Mutating a nanobody against a Chloroflexota nucleotidyltransferase

The target is a nucleotidyltransferase, or possibly one domain of it, from an unclassified Chloroflexota bacterium. The binder is a 113-residue nanobody.

Target sequence: MKKEKIAESNLSLVQKFKQRLSAITGDVQIILFGSTARGDATEGSDIDICIIVPNLDRNIRDIILEIAWELSFEGGRVIAPVIVERKEIETGLLRFSPFFQTVTKEGIRV

Starting nanobody: QVQLQESGGGLVQAGGSLRLSCAASGNEFALRAMGWYRQAPGKEREFVAAIYRRDRTNYADSVKGRFTISRDNAKNTVYLQMNSLKPEDTAVYYCASGGPRYWGQGTQVTVSS

Computed backbone of the complex, before any changes:
Amino acid sequence: MKKEKIAESNLSLVQKFKQRLSAITGDVQIILFGSTARGDATEGSDIDICIIVPNLDRNIRDIILEIAWELSFEGGRVIAPVIVERKEIETGLLRFSPFFQTVTKEGIRV
Amino acid sequence: QVQLQESGGGLVQAGGSLRLSCAASGNEFALRAMGWYRQAPGKEREFVAAIYRRDRTNYADSVKGRFTISRDNAKNTVYLQMNSLKPEDTAVYYCASGGPRYWGQGTQVTVSS
């Protein structure tokens, strides 16, 4: 599969992820990063997403991970979510981390 | 981390049935989403069926109504009941967990006309 089709397929899968998560909890942001966002993903690449939630607890974390595993099955791609609480990025120290700098630099809002 | 072992493949005539089994162990969270892919010679791997929490299921359109996925949580085993088999169902069937991250060794299913 050519790189353009891989990126389109990966984005489509992430859009389904957002749709399912939004049905359970509103006000979530999803940022695609990594090789898919850079345009160099291959069929073996994970789909890296940053999920920003207003309030993070064990229940919402479990829901997100379950959706990720289910859609990974359906899409034939490994979805690799990183889940963060909004205030950790807006007012906390996470906004200065190398991780978040990468997401900011190359991320694509979904 | 996740170990998957398929069994139950074989040769069957068109219209026949087979039941595949997949014994699983390992990562508890990944084992919540289990299922099957298949790959015929010269073709890309394709999704067949998956079973999720509360026994929710999903099937590829090509097998809907003919295949049934189920799970025995006490045995950590997933089953694929394949009915009304067609020659185009001939493939190596792979048990999988967490999507394409973990795979078994595969079991051959051959459907003769």

The site on the target is a helical stretch bearing Asp62, Glu66, Trp69, Glu70, Ser72, Phe73 and Glu74, together with loop residues Asp46, Gly76, Arg77 and Val78. Numbering is sequential along each chain and follows no antibody scheme. All structures and binding effects here are computed, and none is measured.

The starting nanobody is the first running best. Mutations are always in the binder.

1. Binder Phe29 in CDR1 rests against the target's Leu65, Glu66 and Trp69, and Asn58 in CDR2 hydrogen-bonds to target Glu74. Is binding preserved, improved or reduced following F29D+N58S? Prediction: Improved. Asp29 forms a salt bridge with target Arg61, while Ser58 only grazes Glu74. The new charge pair may outweigh the lost contacts, though neither mutation is tested alone. This mutant becomes the running best.

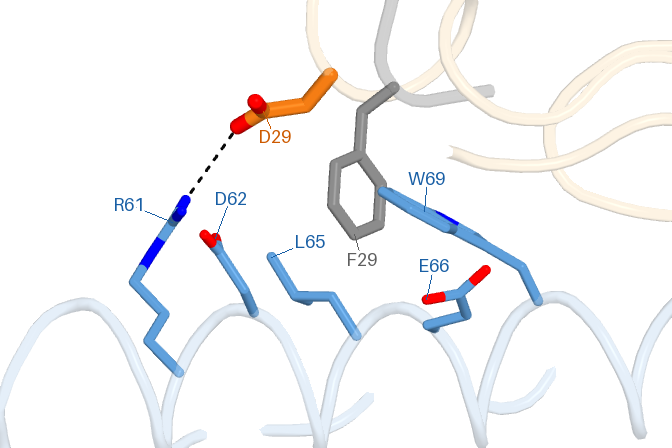
F29D near target Arg61, Leu65, Glu66 and Trp69, with the old side chain gray, the new one orange and target residues blue. The close-ups each come from a single predicted structure, whose polar contacts are dashed; only those that persist from model to model count as bonds in the text.

2. Binder Ala33 in CDR1 touches target Trp69, while Arg101 in CDR3 pairs with target Asp46 and leans on Val78. Is A33Y+R101N a stronger or a weaker binder than the running best? Prediction: A much weaker one. Tyr33 reaches target Trp69 and Phe73, but short, neutral Asn101 loses the salt bridge. Binder Arg32 and Tyr52 come off Trp69, and Arg53 loses its salt bridge to target Glu66. The added ring may displace its neighbours, compounding the lost charge.

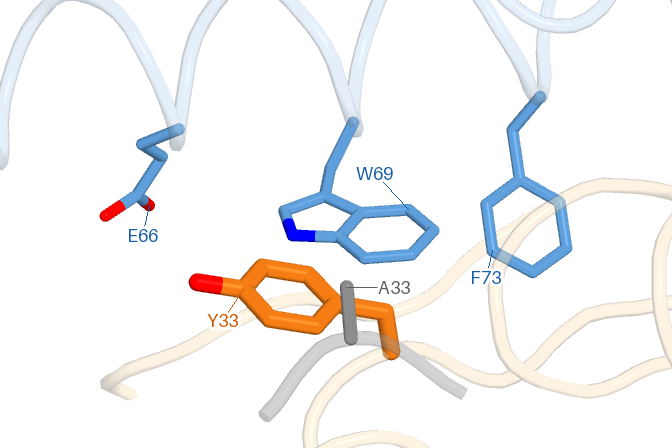
A33Y with target Glu66, Trp69 and Phe73.

3. In the binder's CDR3, Ala96 grazes target Phe73, and Gly99 grazes Ser72 and Phe73. Should A96S+G99T be considered a downgrade? Prediction: Yes, a downgrade. Both new residues make only faint contacts, and binder Pro100 loses its hold on target Ser72, Gly76 and Arg77. A branched residue in place of glycine may reshape the loop and shift the proline.

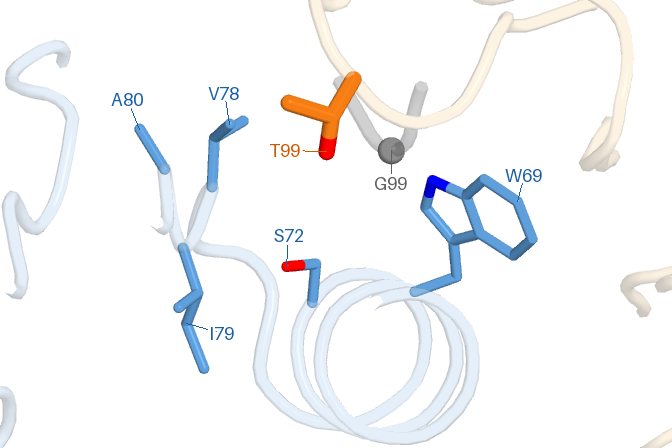
G99T with target Trp69, Ser72, Val78 and Ile79, the old binder laid onto the new pose.

4. Binder Gly35 in CDR1 lies at the edge of target Phe73, and Ser58 in CDR2 lightly touches Glu74. Should G35L+S58R bind worse than the running best? Prediction: Yes, far worse. No reliable binding arrangement emerges. Arginine would seem to suit a nearby glutamate, so one guess is that leucine takes up room that Phe73 needs.

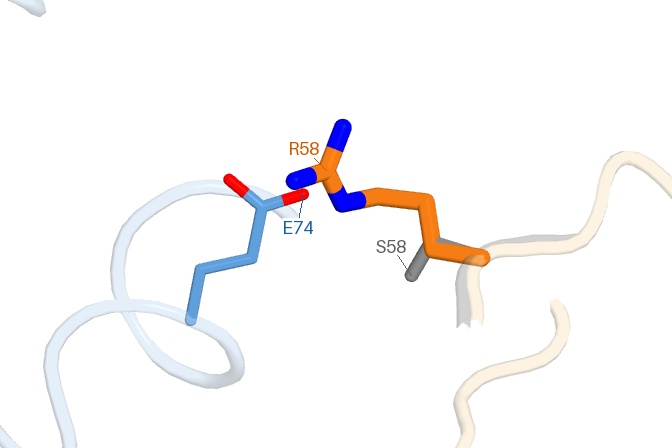
S58R beside target Glu74, the mutant laid onto the earlier design's pose.

5. Binder Ala50 in CDR2 sits against target Phe73, which Ser97 in CDR3 only brushes. How does A50I+S97R compare with the running best? Prediction: It probably underperforms by a wide margin. The model cannot place this mutant with confidence. Both side chains grow next to Phe73, so crowding is plausible, and either could be responsible.

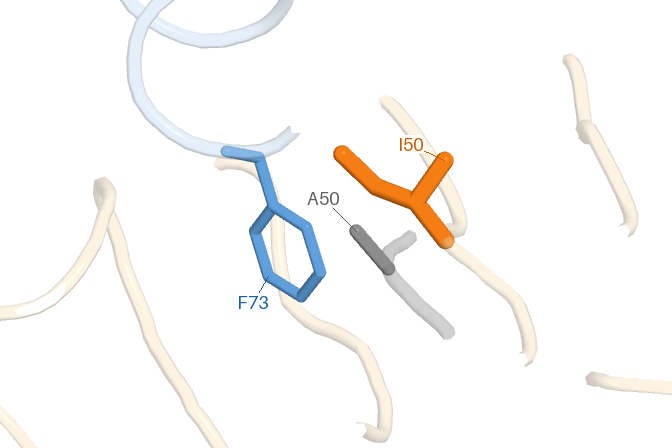
A50I beside target Phe73.

6. Binder Arg32 in CDR1 lies against target Trp69, and Gly98 in CDR3 skims Trp69, Ser72, Phe73 and Val78. Does R32Y+G98L improve binding? Prediction: Yes, binding improves. Tyr32 and Leu98 both press on Trp69, and binder framework residue Tyr37 gains a hydrogen bond to the backbone of target Ser72. Binder Arg53 gives up its salt bridge with target Glu66. An aromatic ring and a leucine probably cover the tryptophan's broad, nonpolar face more fully. Both mutations join F29D+N58S in the running best.

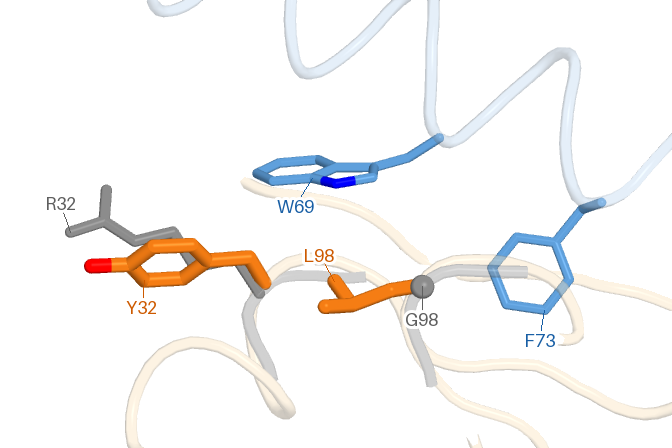
R32Y+G98L with target Trp69 and Phe73.

7. Binder Arg53 in CDR2 now forms a salt bridge with target Asp62 and a backbone hydrogen bond with Glu66. Arg101 still pairs with target Asp46 and touches Val78. Is binding preserved, improved or reduced following R53W+R101Y? Prediction: Greatly reduced. No trustworthy complex is found. Aromatic rings cannot replace either charge pair, which probably matters on so acidic a surface.

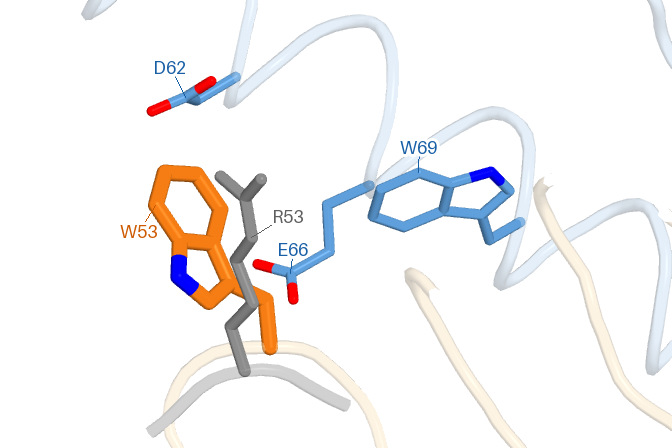
R53W with target Asp62, Glu66 and Trp69, the mutant laid onto the earlier design's pose.

8. Binder Arg53 engages target Asp62 and Glu66, while Ser97 has only slight contact with Phe73. Which better describes R53Y+S97N, a stronger binder or a weaker one? Prediction: A far weaker one. Its placement on the target is uncertain. Keeping binder Arg101 is not enough here; the missing Asp62 salt bridge is a likely cause, although Asn97 may contribute.

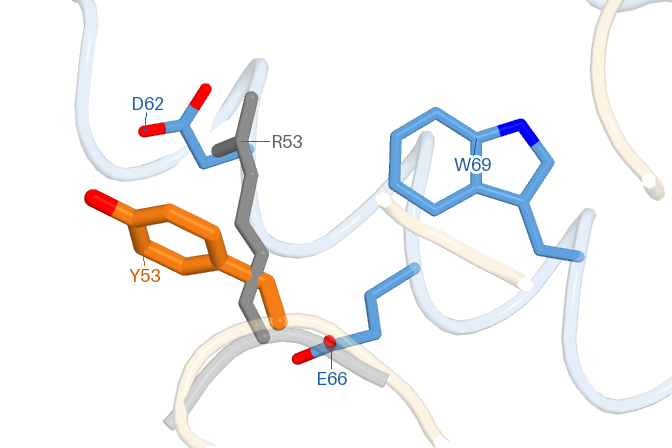
R53Y with target Asp62, Glu66 and Trp69, the mutant laid onto the earlier design's pose.

9. Binder Tyr52 in CDR2 spans target Glu66, Trp69, Glu70 and Phe73, beside the Arg53 that pairs with Asp62. Is Y52E+R53S a downgrade from the running best? Prediction: Yes, a steep one. The model settles on no convincing complex. The mutations remove a broad ring and a positive charge and put an acid near two target glutamates, so repulsion may add to the lost contacts.

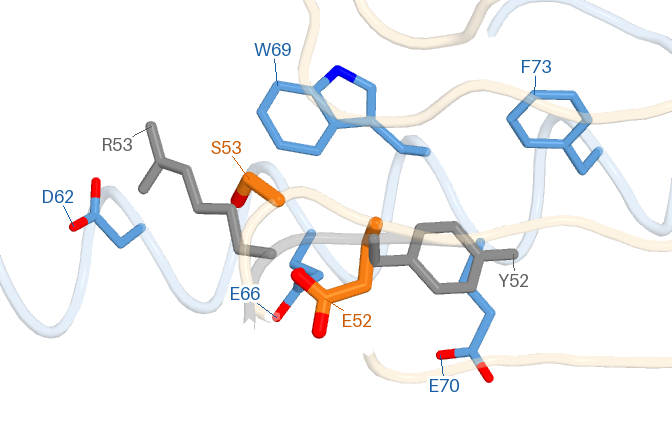
Y52E+R53S with target Asp62, Glu66, Trp69, Glu70 and Phe73, the mutant laid onto the earlier design's pose.

10. Binder Pro100 in CDR3 nestles against target Ser72, Gly76, Arg77 and Val78, while Arg53 holds Asp62. Should R53Y+P100E bind worse than the running best? Prediction: Yes, much worse. No dependable pose results. Glutamate might in principle pair with target Arg77, but it lacks proline's compact, rigid ring. R53Y also appears in mutant 8, so the cost of P100E itself is unclear.

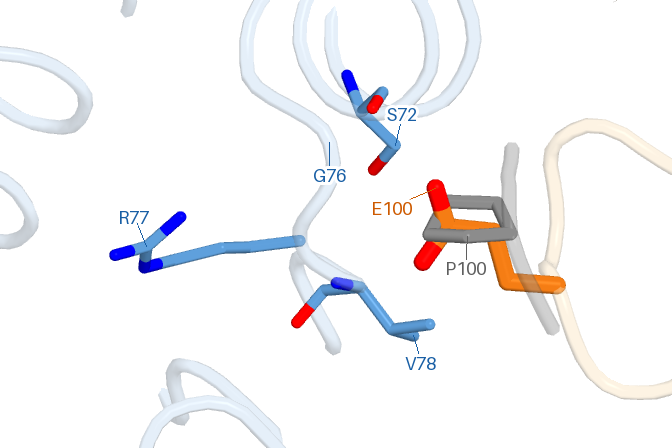
P100E with target Ser72, Gly76, Arg77 and Val78, the mutant laid onto the earlier design's pose.

11. In CDR3, binder Leu98 covers part of target Trp69, and Gly99 passes close to Ser72 and Phe73. How does L98E+G99N affect the binder? Prediction: It probably falls far below the running best. The mutant finds no well-defined position. A carboxylate is a poor substitute for leucine against tryptophan, and the loop may need glycine's small size or flexibility.

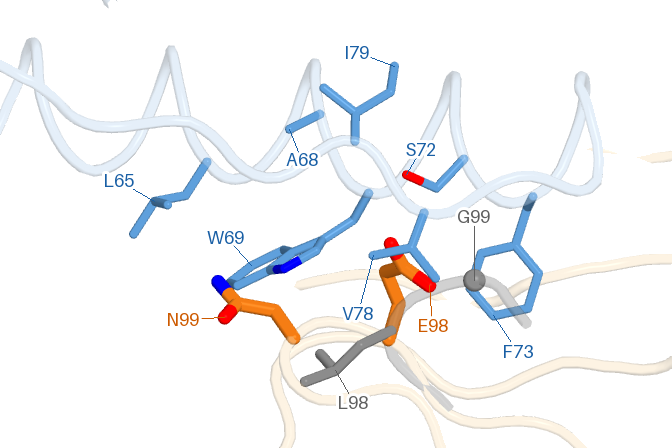
L98E+G99N with target Trp69, Ser72, Phe73 and Val78, the mutant laid onto the earlier design's pose.

12. Binder Leu98 contacts target Trp69, and Pro100 fits against Ser72 and the Gly76 to Val78 loop. Does L98G+P100G improve binding? Prediction: No, binding declines sharply. Both glycines barely reach the target. Binder Tyr37 loses its bond to target Ser72, and Tyr52 leaves Trp69. Binder Asp29 regains its salt bridge with target Arg61, absent in the running best, without making up the difference. Three consecutive glycines probably leave CDR3 too floppy and with too little surface.

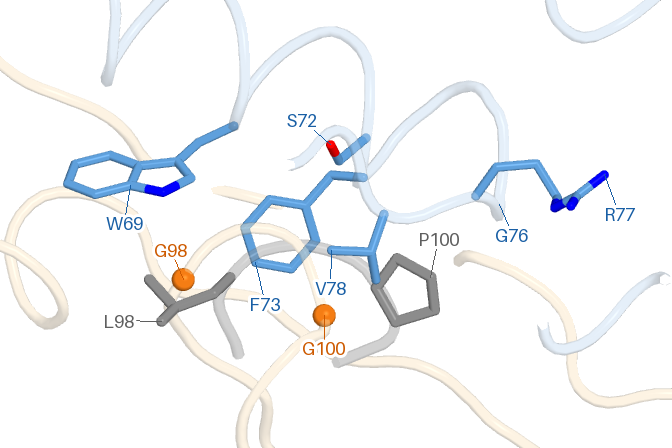
L98G+P100G with target Trp69, Ser72, Phe73, Gly76, Arg77 and Val78.

13. Binder Ala33 abuts target Trp69, and Arg101 contacts Asp46 and Val78. Is binding preserved, improved or reduced following A33V+R101Q? Prediction: Strongly reduced. No credible binding mode appears. As in mutant 2, position 33 grows while position 101 loses its charge, so crowding and the missing salt bridge remain inseparable explanations.

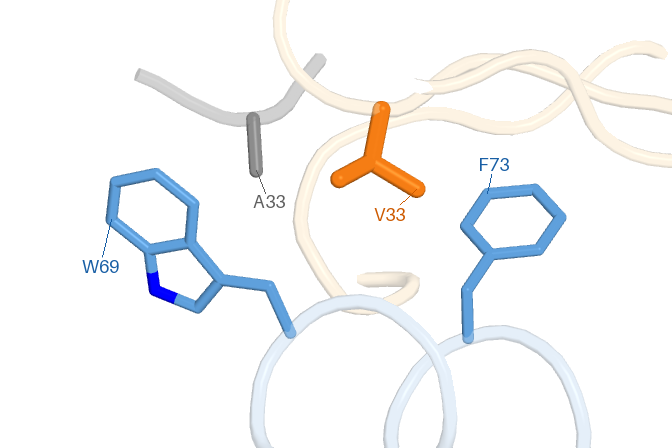
A33V with target Trp69 and Phe73.

14. Binder Tyr52 lies across target Glu66, Trp69, Glu70 and Phe73, and Gly99 skirts Ser72 and Phe73. Is Y52H+G99H a stronger binder or a weaker one? Prediction: A much weaker one. The model is unsure where it sits. Histidine is smaller and more polar than tyrosine and far bulkier than glycine, so it may fit poorly at both positions.

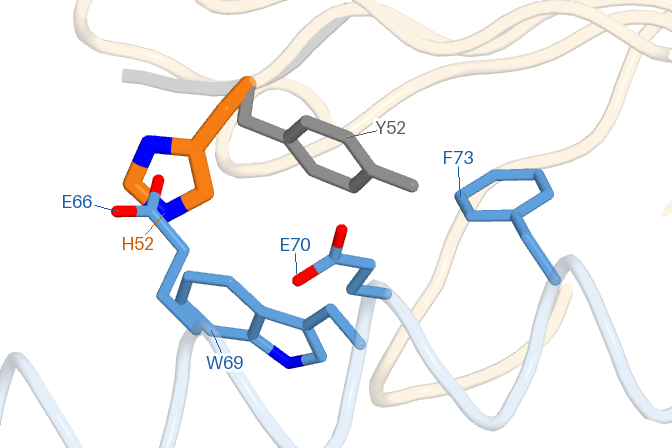
Y52H with target Glu66, Trp69, Glu70 and Phe73, the mutant laid onto the earlier design's pose.

15. Binder Met34 in CDR1 hardly touches target Phe73, whereas Tyr52 lies along the helix from Glu66 to Phe73. Should M34E+Y52V be considered a downgrade? Prediction: Yes, a large one. Val52 keeps target Glu66 and Trp69 but misses Glu70 and Phe73. Binder Arg53 loses its backbone hydrogen bond with target Glu66, though Ser58 gains a hydrogen bond to Glu74. Valine seems too short. Glu34 remains marginal to the interface, but this position usually faces the nanobody's core, where a charge could disturb the fold.

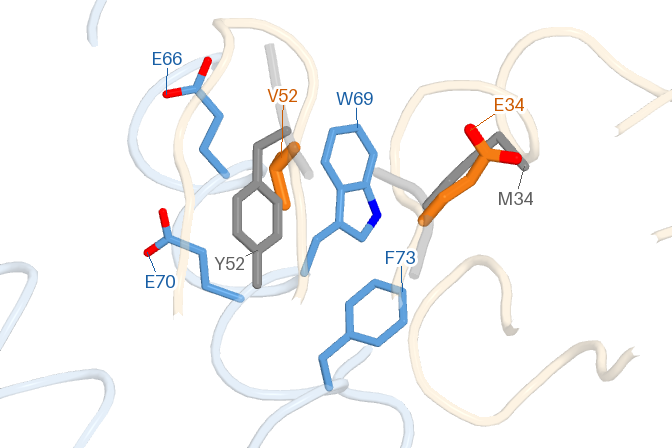
M34E+Y52V with target Glu66, Trp69, Glu70 and Phe73.

16. Binder Tyr32 rests on target Trp69, and Pro100 meets Ser72, Gly76, Arg77 and Val78. Should Y32F+P100I bind worse than the running best? Prediction: Yes, far worse. Phe32 keeps Trp69, and Ile100 keeps the target loop while trading Ser72 for Phe73. Three other binder-to-target contacts disappear: Tyr37 with Ser72, Tyr52 with Trp69, and Arg101 with Val78. Proline's shape may matter more than hydrophobicity alone, though the lost tyrosine hydroxyl could also count.

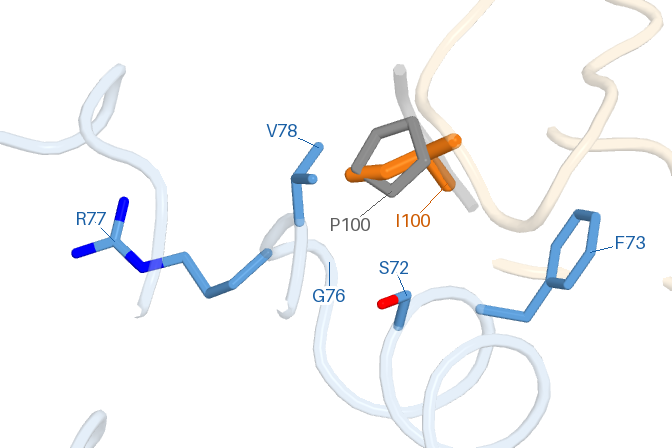
P100I with target Ser72, Phe73, Gly76, Arg77 and Val78.

17. Binder Leu98 leans on target Trp69, and Gly99 just reaches Ser72 and Phe73. How does L98F+G99L compare with the running best? Prediction: It probably underperforms badly. No confident complex emerges, although both residues are nonpolar. Every mutant that replaces Gly99 fares worse, suggesting little tolerance for a side chain there, but each carries a second mutation.

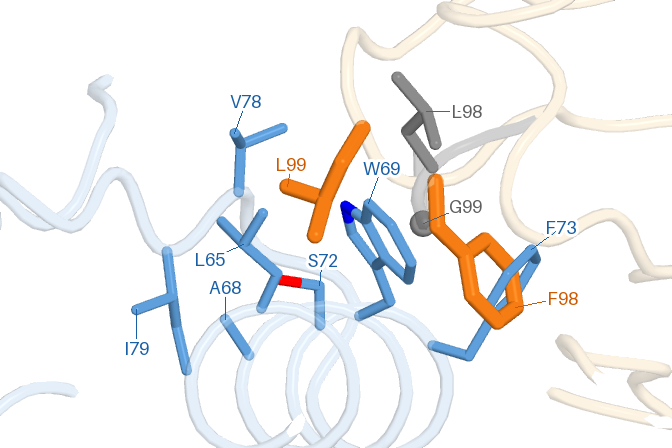
L98F+G99L with target Trp69, Ser72, Phe73 and Val78, the mutant laid onto the earlier design's pose.

18. Binder Met34 is at the fringe of target Phe73, and Pro100 sits against Ser72 and the Gly76 to Val78 loop. Does M34W+P100N improve binding? Prediction: No, binding declines steeply. The pose is unreliable, leaving no contacts to interpret. Tryptophan may overfill the nanobody's core, and asparagine lacks the ring that probably shapes CDR3.

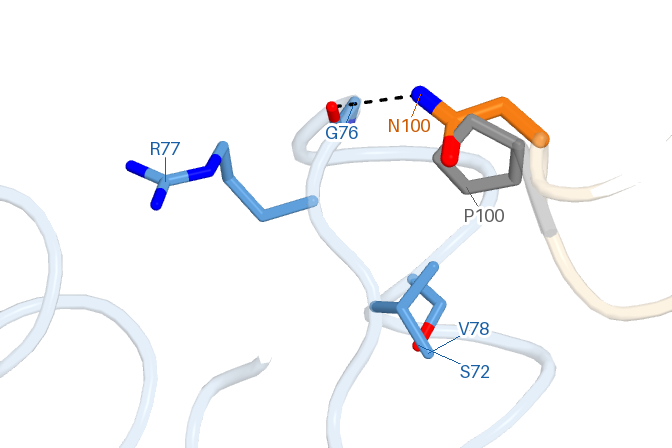
P100N with target Ser72, Gly76, Arg77 and Val78.

The best design overall is mutant 6, carrying F29D+R32Y+N58S+G98L. It is predicted to bind better than the starting nanobody, with moderate confidence in the modelled interface.

Final nanobody: QVQLQESGGGLVQAGGSLRLSCAASGNEDALYAMGWYRQAPGKEREFVAAIYRRDRTSYADSVKGRFTISRDNAKNTVYLQMNSLKPEDTAVYYCASLGPRYWGQGTQVTVSS

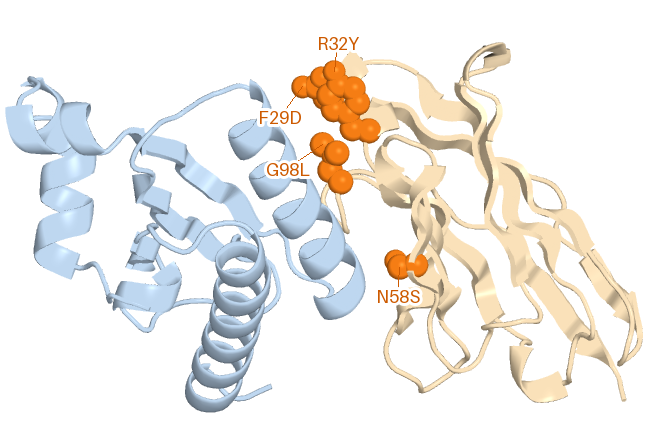
The whole final complex, with the target pale blue, the binder pale orange and the side chains that differ from the start as orange spheres.

What does this target want from a binder? Because the mutations come in pairs, lessons about single positions are inferences. The predictions favor close nonpolar cover of the target's Trp69 and Phe73. Binder Tyr32, Ala33 and Leu98 meet Trp69; Tyr37, Phe47 and Ala50 meet Phe73; and the large ring of Tyr52 spans both. Tyr37 also hydrogen-bonds to the target backbone at Ser72 and Phe73.

Around this centre, the predictions favor long, positive side chains facing the target's acids: binder Arg53 with Asp62, Arg56 with Glu66 and Glu70, and Arg101 with Asp46. They also favor the binder's Gly99 and Pro100, which set the proline against target Ser72 and the Gly76 to Val78 loop.

The predictions argue against neutralizing binder Arg53 or Arg101, shrinking Tyr52, placing acids at binder positions 52 or 98, and replacing Met34, Gly99 or Pro100. They also discourage extra bulk at binder positions 33, 35, 50 and 97, where small residues appear to leave room for the target's two aromatic rings.